User: The target is a dehydratase from Robiginitomaculum sp., possibly just one domain. Where does my minibinder sit on it?

Target: MTQTHVEIIKTLTQDDFNRFAALSGDYNPIHVDPVFSAKTKFGKTVAHGALLVTILRGLTDQLIKNGKQISHQVKFTAPTFTGDEMKFSTTLIKTISNTHHIKLQVRRLSDDTVTCEGEAMVSTKKDVHASRT

Starting binder: MSAKEELTKFLRAMSGGFDEKVKIGGFTISMGFDKNGKLYMRINFSGDPEAAEKFLKVWNELSRLFINEDEEEERRRKQ

Co-folded model of the target and the binder:
């Protein structure tokens, strides 16, 4: 039985951002320095875009297990701040010839702002690249 | 290059290199700004399916650190 929707609710912490900075090598102070960020127009540290995409990739895997990733595309439409309660979601929109079209979204629950949104395509066809061998 | 090294380069590419295409782990990453100034990112399959499979396994493992670990850590902090 195939799920059509997976979501989690998560409050991203400064520790999450710091750990991701270490993994990615991106130590831009807007992500890791609350004192610096407090002086910017944002007022708080903001999540790496790559962290959001990484979380969405994990939910995509939960929605369609063992799928072959074809594409993943997103826009970052607002900053995602430390301390905000965020909903990360993946939704199966349609399946065409074993290609699953998945809606991706990150949304702040306090004011219903979308901070990241897009689409992924994942194939469950076993021979998606058979012509290459 | 190992899948772990490729993942590190992949994550770094998401932090820089605008208007460039980078091939990592069987995927192409492109980034830029749309007409409204919003950052977009596209990741497309572009290469060796075996490399792509190995890359995705490592990327999924990374994702679990942020999906599962934080929930358990939060529960421990409340106790």
């Amino acid at each position: 039985m195939t799920q059509t929707h997976v979501e989690i609710i998560k409050t991203l912490t400064q520790d999450d951002f710091n750990r991701f900075a270490a993994l990615s090598g991106d130590y831009n102070p807007i992500h890791v320095d609350p004192v610096f960020s407090a002086k910017t127009k944002f007022g708080k540290t903001v999540a790496h875009g790559a962290l959001l995409v990484t979380i969405l990739r994990g939910l995509t895997d939960q929605l369609i297990k063992n799928g072959k990733q074809i594409s993943h595309q997103v826009k970052f439409t607002a900053p995602t701040f430390t301390g905000d309660e965020m909903k990360f979601s993946t939704t199966l929109i349609k399946t065409i010839s074993n290609t699953h079209h998945i809606k991706l979204q990150v949304r702040r629950l306090s004011d219903d702002t979308v901070t990241c949104e897009g689409e992924a395509m994942v194939s469950t066809k076993k021979d998606v690249h058979a012509s290459r061998t | 290059m190992s899948a772990k090294e490729e993942l590190t380069k992949f994550l770094r590419a998401m932090s820089g290199g605008f208007d460039e295409k980078v091939k990592i782990g069987g995927f192409t990453i492109s980034m830029g700004f749309d007409k409204n100034g919003k950052l977009y990112m596209r990741i497309n399959f572009s290469g060796d399916p075996e490399a792509a499979e190995k890359f995705l396994k490592v990327w999924n493992e990374l994702s679990r650190l942020f999906i599962n670990e934080d929930e358990e850590e939060e529960r421990r902090r409340k106790q």

Advisor: It covers a helical surface, including target Phe20, Leu23, Thr54 and Arg57, and pairs its third strand with the target strand running from Ile70 to Phe76. All structures and outcomes here are a model's predictions, and real binding may differ.

User: With the starting binder as the reference, is binding preserved in a candidate with Ser15→Asn, Arg42→Glu and Ser63→Ala?

Advisor: No, it's predicted to fall. In the first helix, Asn15 loses serine's hydrogen bond to target Asp26, though it packs there and against His48. Glu42 still hydrogen-bonds to target Gln73, and Ala63 still touches target Thr54. The lost bond is a plausible cause.

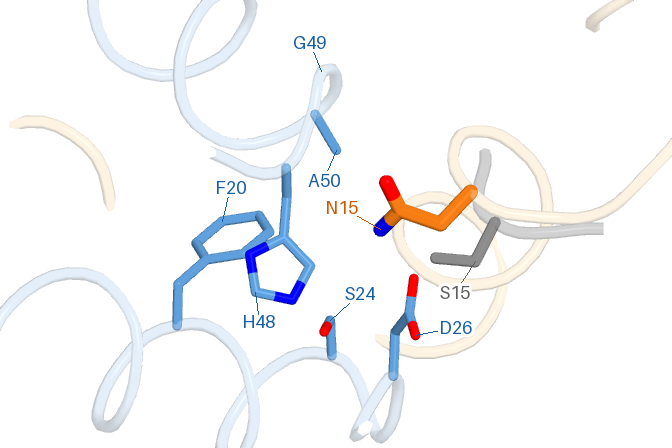
Ser15→Asn near target Asp26 and His48, with the old side chain gray, the new one orange and target residues blue. Dashes in these pictures mark polar contacts in a single prediction; only those that persist from model to model count as bonds in the text.

User: I'm thinking about Arg42→His with Asn44→Phe. Worth it?

Advisor: Not for binding; little change is expected. On the third strand, His42 touches target Gln73 without arginine's hydrogen bond, while Phe44 rests on target Ser71, which asparagine only grazed. Loss and gain may cancel, and the reference stays.

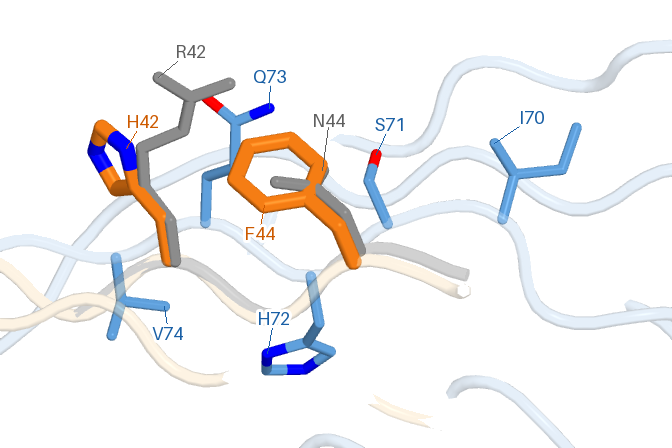
Arg42→His and Asn44→Phe beside target Ser71 and Gln73.

User: How would you classify Leu11→Asp with Leu39→Thr?

Advisor: Strongly affinity-reducing, by prediction. Leu11, in the first helix, packs against target Phe20 and Ser24; aspartate leaves Phe20 and brings a negative charge near target Asp26. Thr39 keeps the strand's backbone bond to target Phe76 but loses the packing. The binder shifts, probably for want of these hydrophobic contacts.

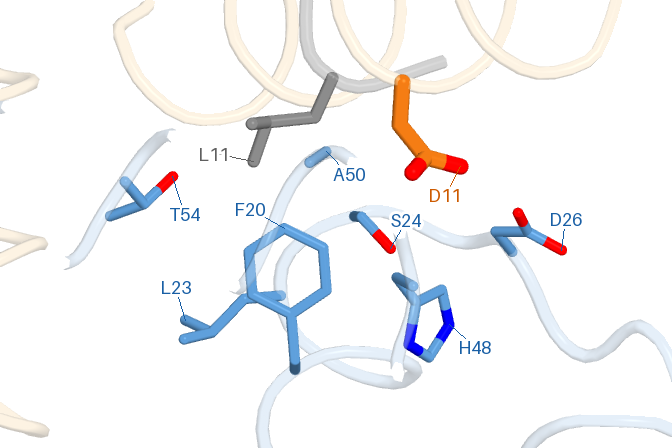
Leu11→Asp among target Phe20, Ser24 and Asp26.

User: Does binding survive Asp34→Val, Tyr40→Ile and Leu62→Ile?

Advisor: Yes, it's essentially preserved in the model. Val34, on the second strand, gives up a salt bridge to target Lys75, and Ile62, in the second helix, largely withdraws from target Leu23 and Thr54. Ile40's new packing on target Gln73 and Lys75 may compensate. The reference is unchanged.

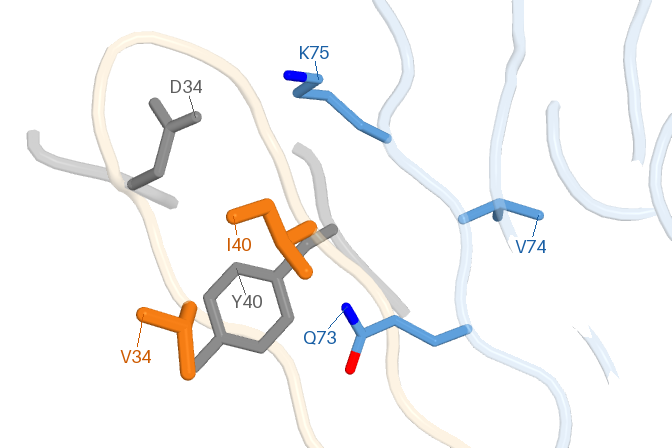
Tyr40→Ile and Asp34→Val near target Gln73 and Lys75.

User: Is it worth trying Leu56→Lys, Leu65→Ala and Glu69→Ala?

Advisor: Probably not; a large drop is predicted. In the second helix, Lys56 gains a salt bridge to target Asp61 and a bond to the Gly67 backbone, but loses leucine's packing on Gln69. Ala65 drops a faint contact with target Arg19, and Ala69 a salt bridge to it. The new polar contacts apparently cannot repay the losses.

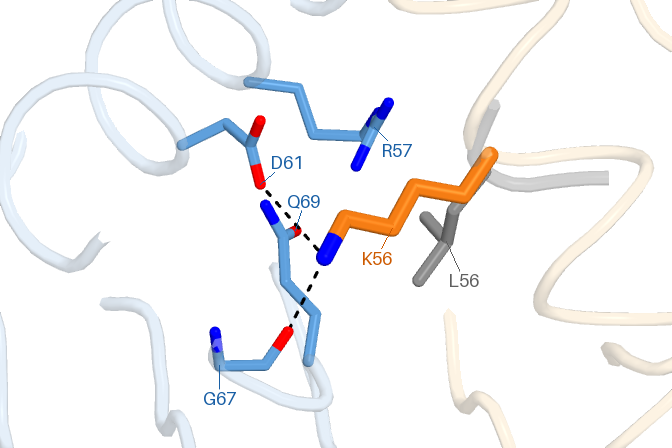
Leu56→Lys among target Arg57, Asp61, Gly67 and Gln69.

User: Are Leu11→Phe, Arg12→Gln and Leu56→Trp together enhancing, reducing or neutral?

Advisor: Affinity-reducing, the model suggests. Phe11 keeps leucine's partners and adds target Ala50, position 12 still only brushes target Ser24, and Trp56 retains target Arg57 and Gln69. The contacts don't explain the decline, though the bulkier rings may fit less well.

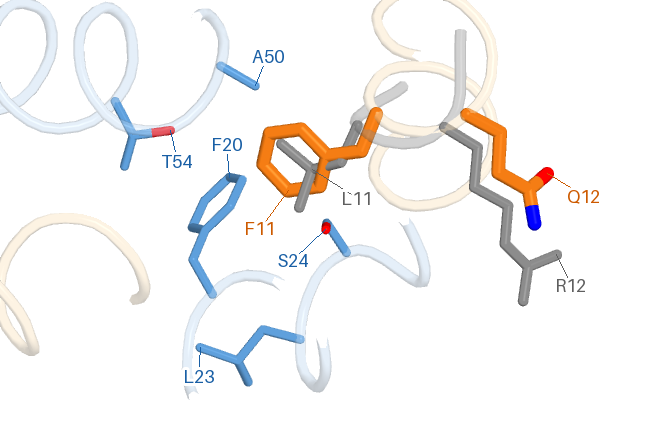
Leu11→Phe and Arg12→Gln near target Phe20, Ser24 and Ala50.

User: Is binding preserved with Phe45→Leu and Leu62→Arg?

Advisor: Preserved and improved, by prediction, so this candidate becomes the reference. On the third strand, Leu45 keeps the backbone bond and packing with target Ile70. Arg62 loses target Thr54 but still lies against Leu23, plausibly using its long hydrocarbon stem. Binder Thr8 now hydrogen-bonds to the target Leu23 backbone and touches Ser24. That may help, but neither substitution can be credited alone.

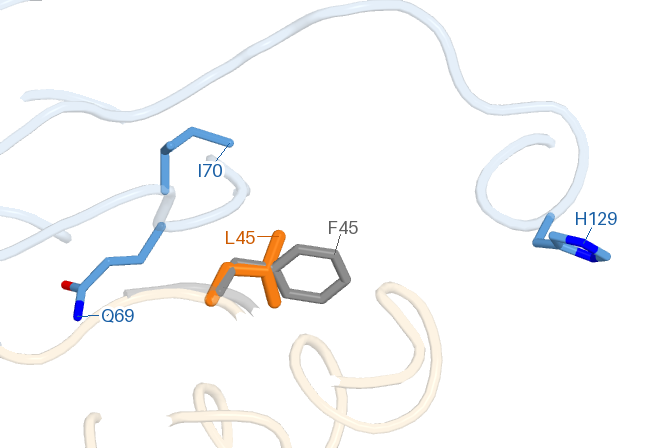
Phe45→Leu beside target Gln69, Ile70 and His129.

User: Would Ser15→Asn with Leu45→Met be worthwhile?

Advisor: Probably not; binding is predicted to fall. Asn15 keeps the hydrogen bond to target Asp26 this time, and Met45 holds target Ile70 as leucine does. The contacts offer no explanation, and a lost bond cannot be asparagine's general problem.

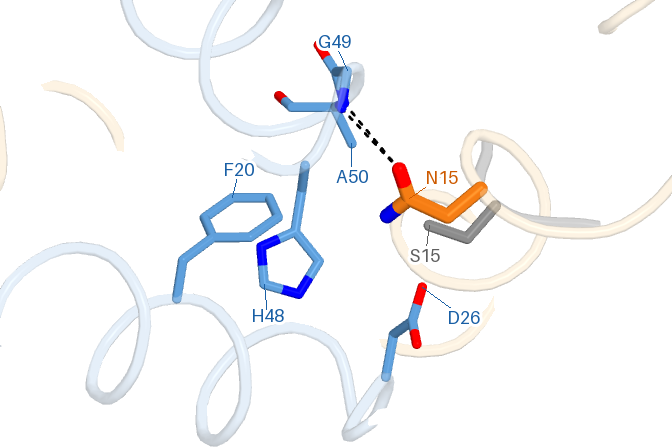
Ser15→Asn near target Asp26, His48 and Ala50.

User: How do you class Thr8→Ala, Leu11→Phe and Ser63→Ala?

Advisor: As affinity-reducing in the model. Phe11 and Ala63 keep their partners, but Ala8 lacks the hydroxyl that bonds to the target Leu23 backbone and hardly reaches Ser24. That may loosen the first helix, although the other substitutions could contribute.

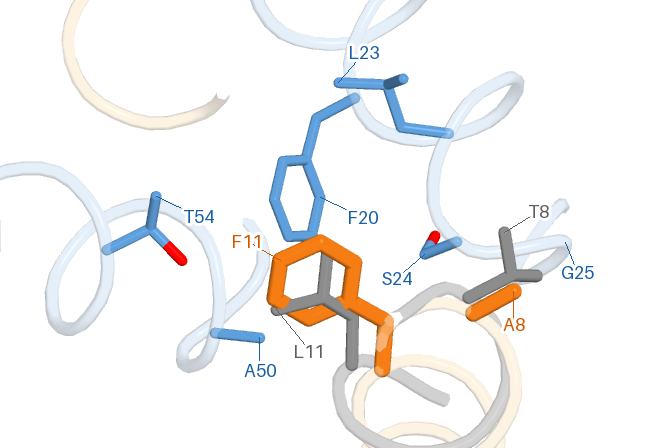
Leu11→Phe and Thr8→Ala near target Phe20, Leu23 and Ser24.

User: Does binding hold with Thr8→Lys, Leu11→Glu and Phe66→Tyr?

Advisor: No, it's predicted to fall sharply, and the binder cannot be reliably placed. In the reference, Phe66 of the second helix nestles among target Arg19, Phe20, Leu51 and Ile55. A hydroxyl there and a charge at position 11 could both disturb hydrophobic packing, while Lys8 removes threonine's hydroxyl.

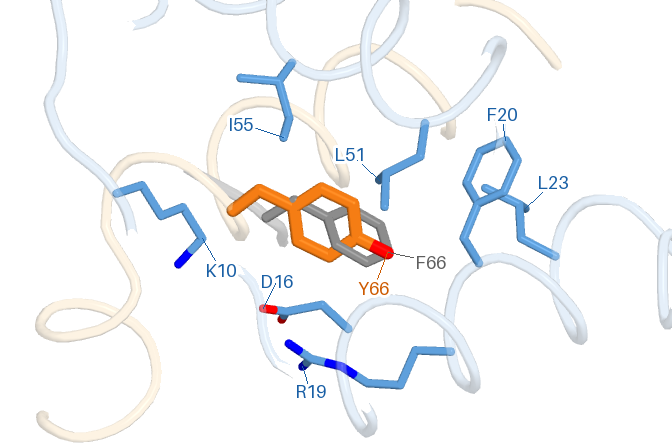
Phe66→Tyr among target Arg19, Phe20, Leu51 and Ile55.

User: I'm considering Ser15→Ala with Asn60→Phe. Worth it?

Advisor: Probably not; a large loss is expected, with no trustworthy binding arrangement. Ser15 hydrogen-bonds to target Asp26, and Asn60, in the second helix, to target Arg57 and Asp61. Neither new side chain can make those bonds, which may explain it.

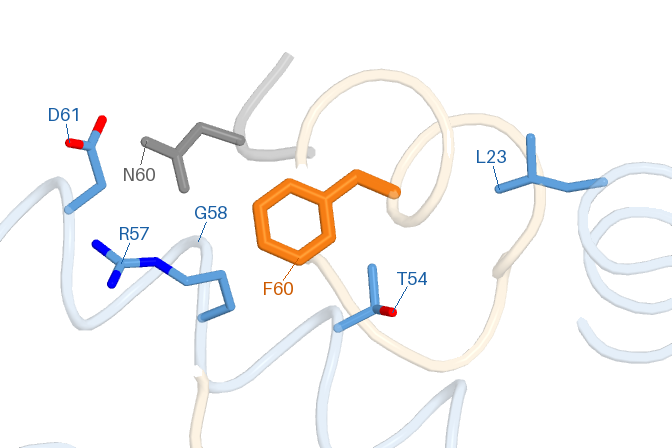
Asn60→Phe, overlaid on the reference pose, near target Arg57 and Asp61.

User: Classify the candidate with Phe33→Leu, Met41→Ile and Asn60→Asp.

Advisor: It's predicted to be affinity-enhancing, and becomes the reference. Asp60 replaces asparagine's hydrogen bonds with a salt bridge to target Arg57, despite the like charge of target Asp61 nearby. Ile41 keeps the backbone bond to target Val74 and packing on Phe76; its branched side chain generally suits strands. Position 33 has no lasting target contact either way. The salt bridge may drive the gain, but it isn't tested alone.

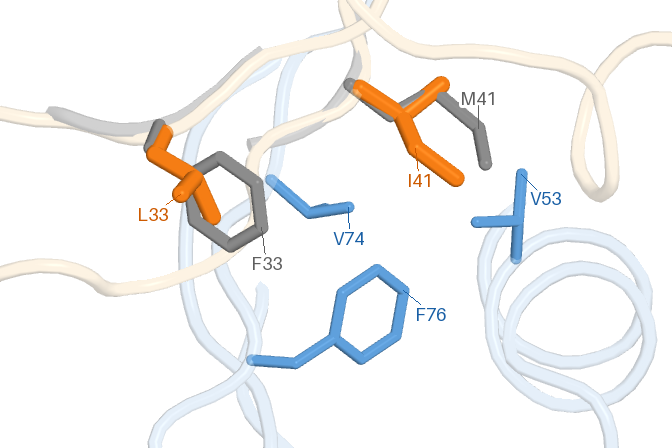
Met41→Ile and Phe33→Leu with target Val53, Val74 and Phe76.

User: Is binding retained with Arg42→Leu, Glu50→Gln and Phe66→Asn?

Advisor: No, it's greatly reduced in the prediction, and the binder's placement is uncertain. Leucine cannot make Arg42's hydrogen bond to target Gln73, while Glu50, in the second helix, only skims target Ser131. My main suspect is small, polar Asn66, a poor match for target Phe20, Leu51 and Ile55.

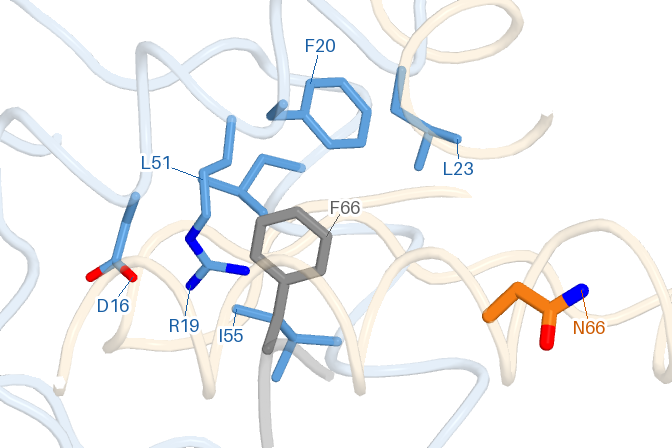
Phe66→Asn, overlaid on the reference pose, among target Phe20, Leu51 and Ile55.

User: Is Leu11→Phe with Ser46→Thr worth making?

Advisor: Probably not; binding is predicted to drop steeply. Phe11 still touches target Phe20, Leu23 and Ser24, and loop position 46 stays clear of the target. Elsewhere, binder Arg64 loses its salt bridge to target Asp61. The ring may nudge the helices, but the contacts don't account for so large a loss.

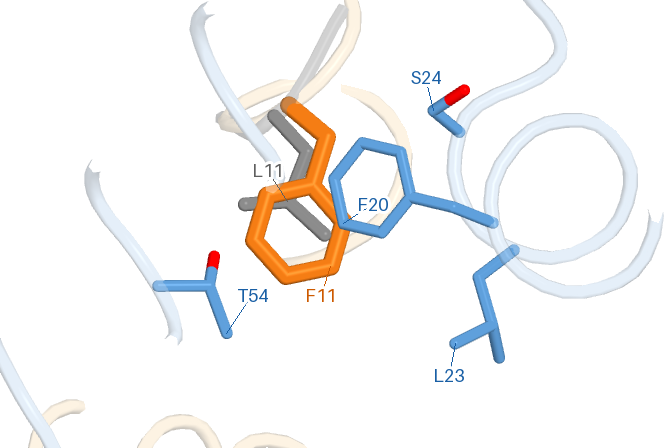
Leu11→Phe against target Phe20, Leu23 and Ser24.

User: Which class fits Leu11→Phe, Ser15→Asn and Phe66→Met?

Advisor: Strongly affinity-reducing, as modelled, with no dependable pose. Methionine is hydrophobic but lacks the flat ring that Phe66 sets against target Phe20 and Leu51. Phe11 and Asn15 both recur in weaker candidates, so the blame may be shared.

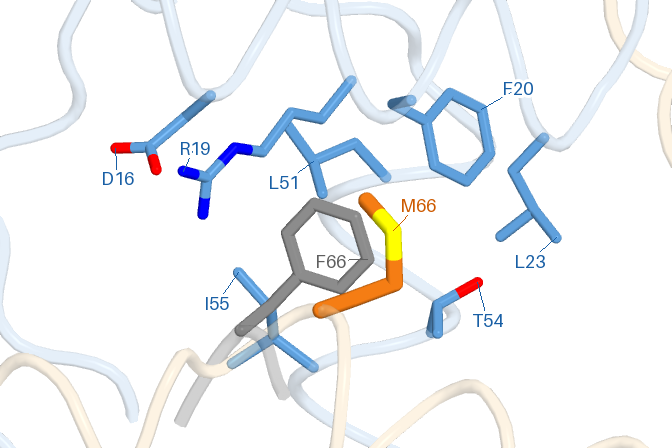
Phe66→Met among target Phe20, Leu51 and Ile55.

User: Is binding preserved with Met14→Leu and Ser15→Asn?

Advisor: No, a reduction is predicted. In the first helix, Leu14 packs on target Ala50 and Val53 as methionine does, and Asn15 still hydrogen-bonds to target Asp26, adding some packing. The cause is unclear, though this spot may prefer serine's smaller size.

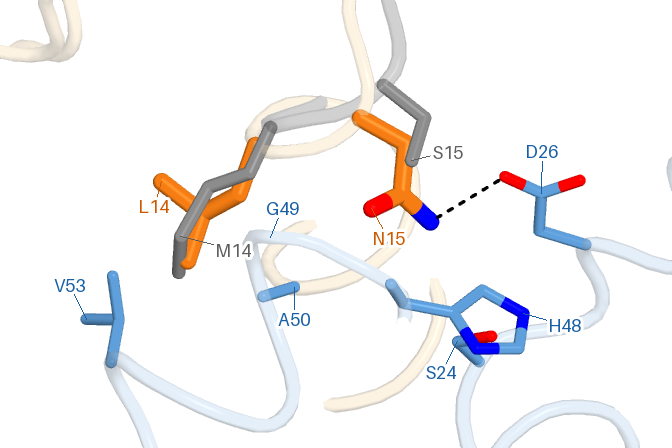
Ser15→Asn and Met14→Leu near target Asp26, Ala50 and Val53.

User: I'm thinking about Leu11→Ala, Leu65→Ile and Phe66→Ile. Worth it?

Advisor: Probably not; a large fall is predicted, and the model settles on no convincing arrangement. Leu65 only grazes target Arg19, but Leu11 and Phe66 both pack on target Phe20. Shrinking both probably leaves that surface poorly covered.

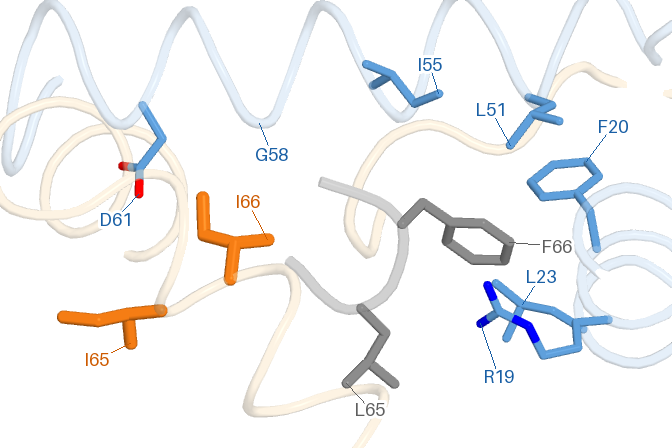
Phe66→Ile and Leu65→Ile, overlaid on the reference pose, near target Arg19, Phe20 and Ile55.

User: Which design is best overall, and what does this target want?

Advisor: The best carries Phe33→Leu, Met41→Ile, Phe45→Leu, Asn60→Asp and Leu62→Arg. It is predicted to bind far better than the start, with a confidently modelled interface.

Its sequence: MSAKEELTKFLRAMSGGFDEKVKIGGFTISMGLDKNGKLYIRINLSGDPEAAEKFLKVWDERSRLFINEDEEEERRRKQ

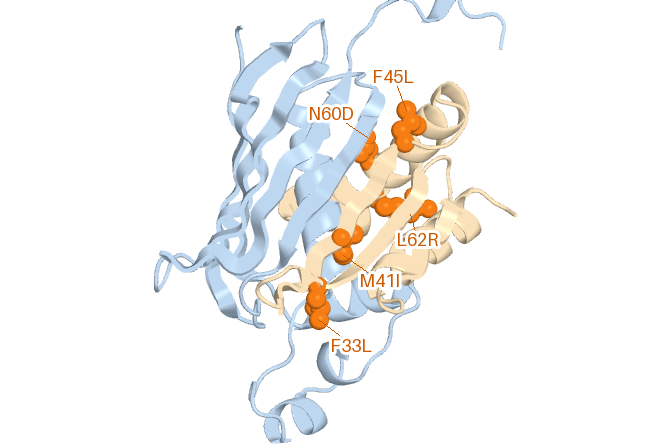
The whole final complex, with the target pale blue, the binder pale orange and side chains that differ from the start as orange spheres.

The predictions favor a binder strand with hydrophobic Leu39, Ile41, Ile43 and Leu45, backbone-bonded to target Phe76, Val74, His72 and Ile70. On the helical surface, they favor binder Leu11 and Phe66 around target Phe20, with nonpolar Leu56, Trp59 and Ile67 packing farther along, though the last two are never varied. The favored polar contacts are binder Thr8 to the target Leu23 backbone, Ser15 to target Asp26, and Asp60 to target Arg57.

Binder positions 34, 40, 44 and 62 look more tolerant. Since substitutions always come in groups, individual effects remain inferences, but the predictions argue against charged, tiny or aromatic residues at 11, asparagine or alanine at 15, lysine or tryptophan at 56, phenylalanine at 60, and replacing Phe66.